# A nanobody meets a tryptophan on shikimate dehydrogenase

A tryptophan sits in a short stretch of helix, followed by a proline, a phenylalanine and a loop. This patch belongs to our target, a Bacteroidota protein containing the N-terminal substrate-binding domain of shikimate dehydrogenase. Facing it is a 123-residue nanobody.

Target sequence: MPAFGLIGLTLKHSFSQTYFSQKFANLDLSDHRYELFELPAITALPALLAREPELRGLNVTIPYKEQVWPFLNEVAPSAARVGAVNVIEFAAEGRLIGHNTDYIGFRDSLRGFLPRPVPPGLRALVLGSGGASKAVEVALRELGISYWVVSRNPMGSGLTYQELTPTVLADHPLIINTTPLGTYPDTEQCPPLNYAALTPRHYLYDLIYNPSETEFMKRGQAAGAHTKNGFEMLCIQAEEAWKIWNR

Starting nanobody: QVQLVESGGGLVQAGGSLRLSCAASGFTFRLADMGWYRQAPGKEREFVAAISRIDGSTYYADSVKGRFTISRDNAKNTVYLQMNSLKPEDTAVYYCAVGAGPDLTDEESYIYWGQGTQVTVSS

Structure prediction before any mutation:
Amino acid sequence: MPAFGLIGLTLKHSFSQTYFSQKFANLDLSDHRYELFELPAITALPALLAREPELRGLNVTIPYKEQVWPFLNEVAPSAARVGAVNVIEFAAEGRLIGHNTDYIGFRDSLRGFLPRPVPPGLRALVLGSGGASKAVEVALRELGISYWVVSRNPMGSGLTYQELTPTVLADHPLIINTTPLGTYPDTEQCPPLNYAALTPRHYLYDLIYNPSETEFMKRGQAAGAHTKNGFEMLCIQAEEAWKIWNR
Amino acid sequence: QVQLVESGGGLVQAGGSLRLSCAASGFTFRLADMGWYRQAPGKEREFVAAISRIDGSTYYADSVKGRFTISRDNAKNTVYLQMNSLKPEDTAVYYCAVGAGPDLTDEESYIYWGQGTQVTVSS
């Protein structure tokens, strides 16, 4: 009975559990299951693997995306580039290989959102400097998109929100929210931008998928900007994980 | 089973040198960050040095910078701490640790610890 799952510290709700449960039903895979495995520490992972011999794949979420590395045999280039693992491949002879499909999910969903080809010299603002921004930054570098990271207390070459003048906003048509501002249940929150300076040339991408239309997106739409939420990113990362597990 | 076995501690006069070794097994050494911590009697355990799994970047506490050098040999699954110009205040039990957190200077980033080796610096 093939088993898949998610490891993390606290797992109240999981996009991936819903996604794969629906996928197994749609494919008539009644012997497949996707479970949530709360681990009090990453050092509990070997015991989980021992008591779940039918595991064929795992997703990894906060706080274990980096902590899991010593438990793996290898990391794929995707995980090495990002510095974080969200997928564990169970390979031949019990080998565990770490991957990062979050980066792939963001990259491919962004590519579908932007004009084709991507305008030369396109610049971006990445709102937030936490763990979610790492995959975004790797994807932007791969796509050749220059960017600034924006936070309340930037380190080195980042910007503050106060530095986002109308001129800076006009020069950076792509704005990506990697912060949790506006996620359910606090849906009225948004990054503190000068939204009145946005135009129809702006593209606003919110990594949040719930609600489907965040306050960040609503204010962008009022200025005529293009908007996208994180739902497609999550679907692509899950499909890439499925492809890895079925190699 | 994860094992970290420190060695190379001992008694040394001020101004002297020691080289600590930490032999590791039971995990994928090259995919781990490695660190050294120390604890003097009656004091909190404190960060000494760390070396990154990714690019071999090194980090040091201000109190040891320029005197101590951390290094690793992935072929031997061993991390080293070269301690030069030793002072009496370096007297402590030195612990090797496996790290995987985002901040290698934060003790909470370390998930396995060795038993420690005593370093005593006499004046």

Every structure and every shift in binding here is a computational prediction, unconfirmed by measurement. Each trial mutates the reference, meaning the best design so far, and is compared with it. Mutations are always in the nanobody, and numbering runs sequentially along each chain rather than following an antibody scheme.

## CDR1 and CDR3 around the target's P70

Q: In the binder's CDR3 loop, G101 grazes the target's E66, while I111 rests against the target's I42 and F71. Is there any binding benefit from G101Y+I111V?

A: None. The pair is a large predicted liability, and the variant has no reliable bound structure. Tyrosine may crowd or stiffen the loop, and valine may fall short of the hydrophobic patch, but the two effects cannot be separated.

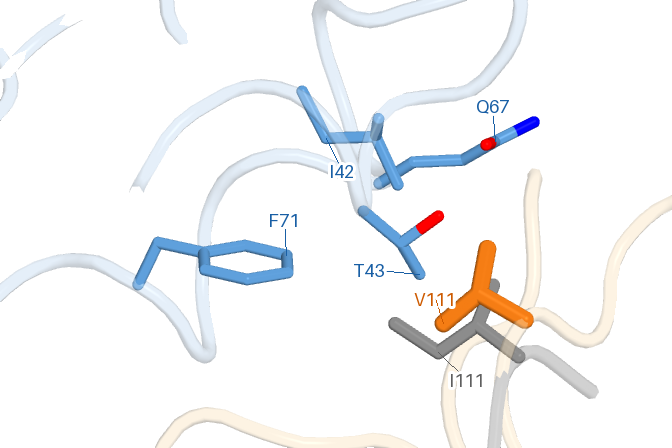
I111V is shown near the target's I42, T43, Q67 and F71, with the old side chain gray, the new one orange and target residues blue. In every panel, a dashed line is a polar contact in that particular model; only those that persist from model to model count as bonds in the text.

Q: The binder's T28, in CDR1, makes a backbone-to-backbone hydrogen bond with the target's P70 and also bonds to the backbone of L72. The binder's V98 only brushes P70. Is the T28F+V98F variant going to bind worse?

A: Yes, far worse in the prediction. No convincing complex emerges. Phenylalanine lacks threonine's hydroxyl, and two new rings may be hard to fit so near the target's backbone.

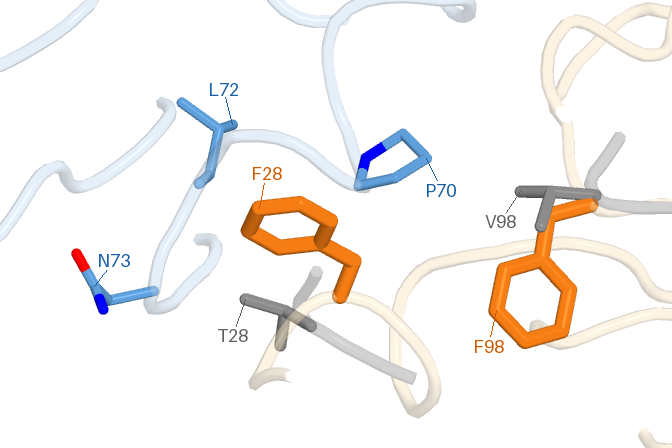
T28F+V98F is overlaid on the reference pose, beside the target's P70, L72 and N73.

Q: The binder's A100 lies against the target's Q67 and P70, sharing a backbone hydrogen bond with Q67. If the reference acquires A100Y, which way does binding move?

A: Sharply downward, most likely. The nanobody can no longer be placed with confidence. Where two backbones come this close, there is probably too little room for tyrosine.

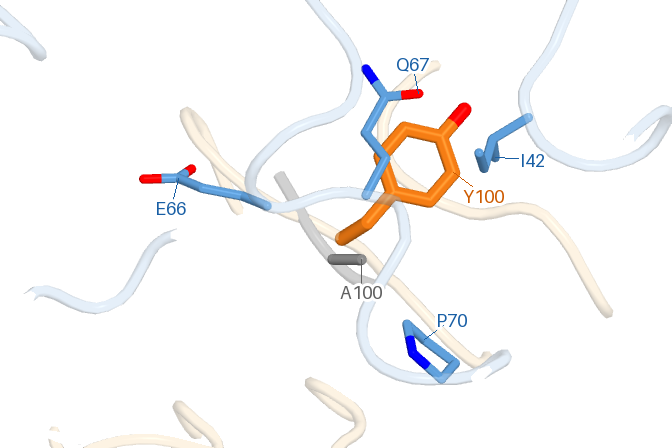
A100Y appears with the target's I42, E66, Q67 and P70.

Q: The binder's F27 leans on the target's P70. Is F27P positive, negative or null for affinity?

A: Strongly negative, the prediction says, with no dependable pose to inspect. Aromatic rings pack well against proline, so losing this one is a plausible cost. The new proline also restricts the backbone and could distort CDR1 just before T28.

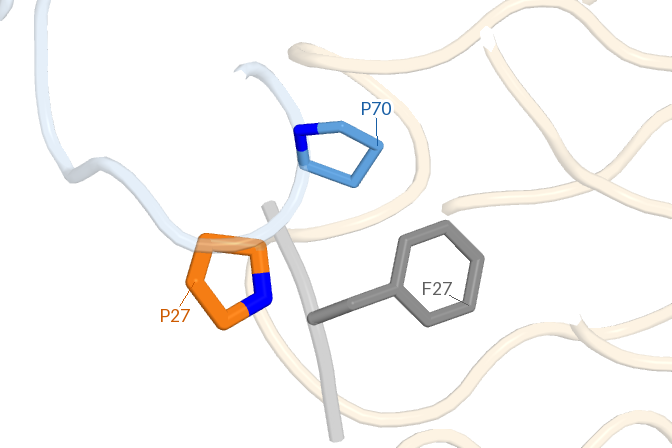
F27P is superimposed on the reference pose, next to the target's P70.

Q: The binder's F27 and T28 together supply packing against the target's P70 and hydrogen bonds to the P70 and L72 backbone. What does F27M+T28L do to target engagement?

A: Much weaker engagement is predicted, and the bound arrangement is uncertain. Both replacements are hydrophobic, which suggests that greasiness alone cannot substitute for a ring beside a small polar residue. Either mutation could be responsible.

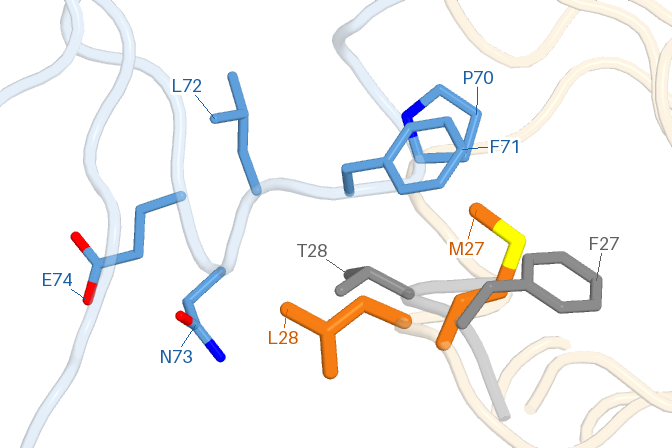
F27M+T28L is laid over the reference pose, along the target's stretch from P70 to E74.

## CDR1 and CDR2 beside the target's W69 and N73

Q: The binder's R30 hydrogen-bonds to the backbone of the target's N73, while I54, in CDR2, makes no lasting target contact. Does R30H+I54S bring any binding benefit?

A: Yes, a predicted benefit, and both mutations enter the reference. H30 only skims N73, and S54 still has no steady partner, so the contacts do not explain the gain. Shedding a flexible charged side chain or an unused hydrophobic one might help, but neither mutation can take the credit alone.

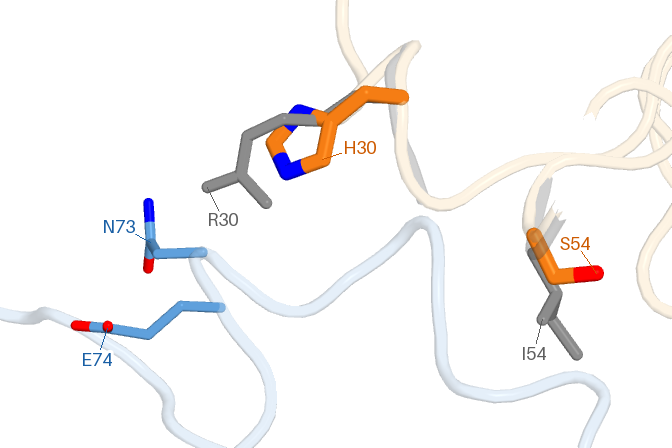
R30H+I54S is shown with the target's N73 and E74.

Q: The binder's R53 lies against the target's W69, and its P102 lightly touches the target's E66. Will R53H+P102V bind worse?

A: Yes, it is predicted to bind worse. H53 still meets W69 and V102 still grazes E66, so the contacts offer no clear cause. Arginine may cover the tryptophan better, or proline may help hold CDR3 in shape.

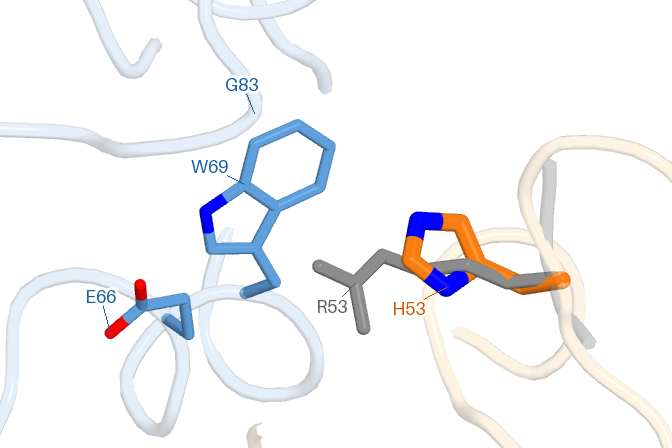
R53H appears near the target's E66, W69 and G83.

Q: The binder's L31 nestles among the target's W69, L72, E74 and V75. Its I111 now touches the target's I42, T43 and F71. Where would binding go with L31R+I111N?

A: Far downward, according to the prediction. The variant finds no trustworthy pose. Both mutations put polar groups against largely hydrophobic surfaces, where giving up water is probably costly, even with the target's acidic E74 near the arginine.

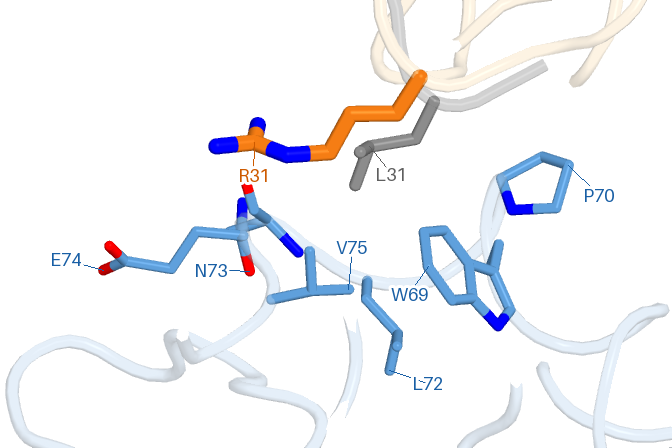
L31R is overlaid on the reference pose, among the target's W69, L72, E74 and V75.

## The CDR3 edge at the target's T43 and F71

Q: The binder's Y112 rests on the target's T43 and F71. How does Y112E rate for affinity: positive, negative or null?

A: Positive, as computed, so E112 joins H30 and S54 in the reference. The glutamate barely reaches T43, the contact with F71 is gone, and the binder's A100 stops packing against the target's P70. These losses do not account for an improvement. Perhaps this position is exposed enough to suit a water-loving side chain.

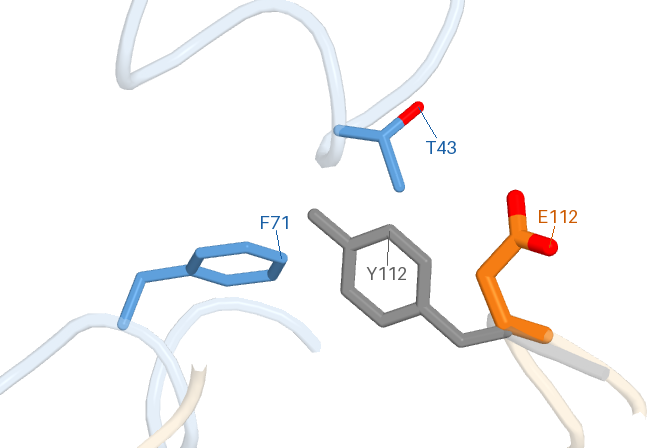
Y112E is shown beside the target's T43 and F71.

## Along the target's stretch from E66 to L72

Q: The binder's T28 still hydrogen-bonds to the target's P70 and L72, and its R53 still meets the target's W69. What is the consequence of T28N+R53V for engagement?

A: Much weaker engagement is expected. N28 keeps both hydrogen bonds, but V53 has no stable hold on the target. Elsewhere, the binder's L31 loses the target's E74, while its A100 and I111 gain packing against P70. Uncovering W69 is a plausible cause, although the trial does not isolate R53V.

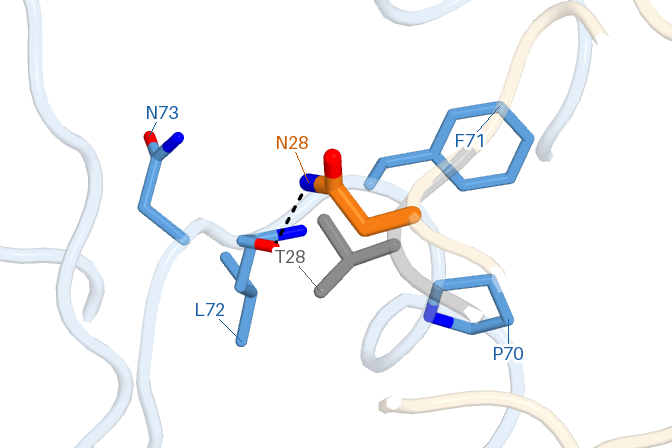
T28N appears with the target's P70, F71, L72 and N73.

Q: The binder's A100 now packs only against the target's Q67. Is there any binding benefit from A100M?

A: None; it is a predicted liability. Methionine reaches the target's E66, Q67, W69 and P70, yet the broader contact does not pay. Together with A100Y, this suggests that bulk here disturbs the seating of the loop.

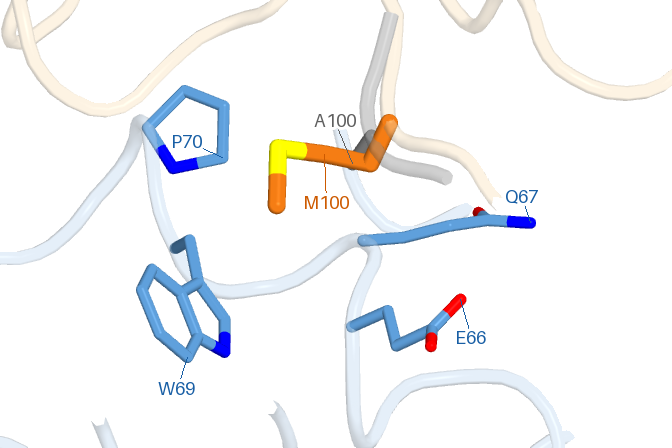
A100M is shown among the target's E66, Q67, W69 and P70.

Q: The binder's G99 makes glancing contact with the target's P70. Is G99A going to bind worse?

A: Yes, worse in the model. A99 makes no consistent target contact. Losing so faint a touch explains little, and the cause may lie within the loop, since glycine allows backbone angles that alanine resists.

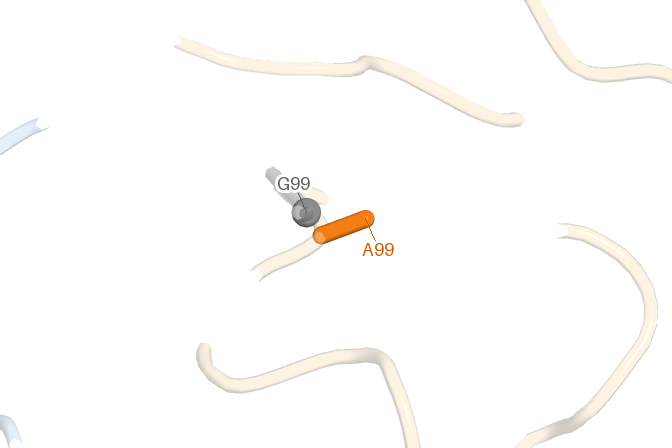
G99A is shown with no target residue near enough to draw.

## The patch between the target's W69 and V75

Q: The binder's L31 contacts the target's W69, L72, E74 and V75, and its I111 now sits against the target's I42 and Q67. If the reference takes on L31V+I111M, which way does binding move?

A: Steeply downward, by prediction, with no well-defined complex. Both mutations preserve hydrophobic character, so shape is the likelier issue. Valine may be too short for its patch, or methionine too flexible for its own.

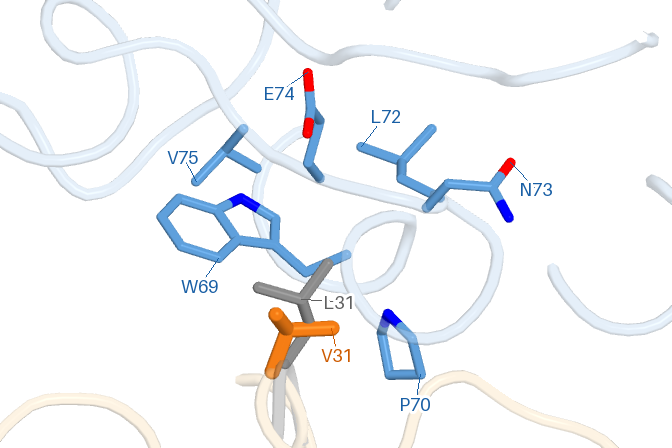
L31V is superimposed on the reference pose, near the target's W69, L72, E74 and V75.

Q: The binder's L31 has those same target neighbors: W69, L72, E74 and V75. Is L31F positive, negative or null for affinity?

A: Negative, the prediction indicates. F31 keeps all of these partners, and the binder's A100 regains the target's P70. The flat, larger ring probably fits less comfortably than leucine, even though it touches the same residues.

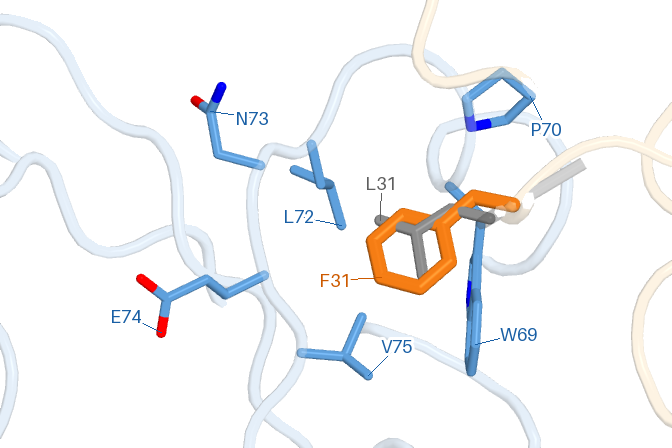
L31F appears with the target's W69, L72, E74 and V75.

## What this surface wants

The best design carries R30H+I54S+Y112E. It is predicted to bind far better than the start, with moderate confidence in the modelled interface.

Final nanobody: QVQLVESGGGLVQAGGSLRLSCAASGFTFHLADMGWYRQAPGKEREFVAAISRSDGSTYYADSVKGRFTISRDNAKNTVYLQMNSLKPEDTAVYYCAVGAGPDLTDEESYIEWGQGTQVTVSS

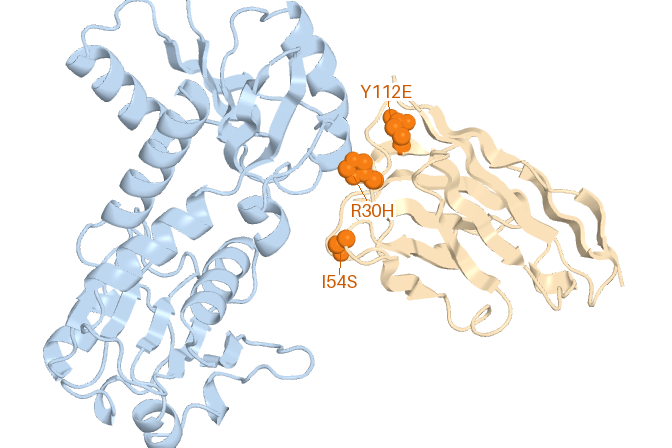
The final complex shows the target in pale blue and the binder in pale orange, with the side chains from R30H+I54S+Y112E as orange spheres.

The predictions favor keeping the CDR1 core. The binder's F27 and A32 pack against the target's P70, T28 hydrogen-bonds to the target's backbone, and L31 fills the patch beside the target's W69. That argues for an aromatic ring at 27, leucine at 31 and probably threonine at 28, which is only ever mutated alongside another position.

Around this core, the binder's R53 meets the target's W69, its framework V2 meets F71, and its P102 meets E66. Its A100 rests on the target's Q67, and its I111 on I42 and Q67. Single mutations support keeping glycine at 99 and alanine at 100. The case for arginine at 53 and isoleucine at 111 rests on paired mutations.

The favored changes are polar residues at the margins: histidine at 30 together with serine at 54, and glutamate at 112. The predictions discourage proline at 27, added bulk at 99 or 100, and resizing or charging the leucine at 31. They also warn against judging a mutation by how much it touches, since on this surface a side chain can reach more of the target and still weaken predicted binding.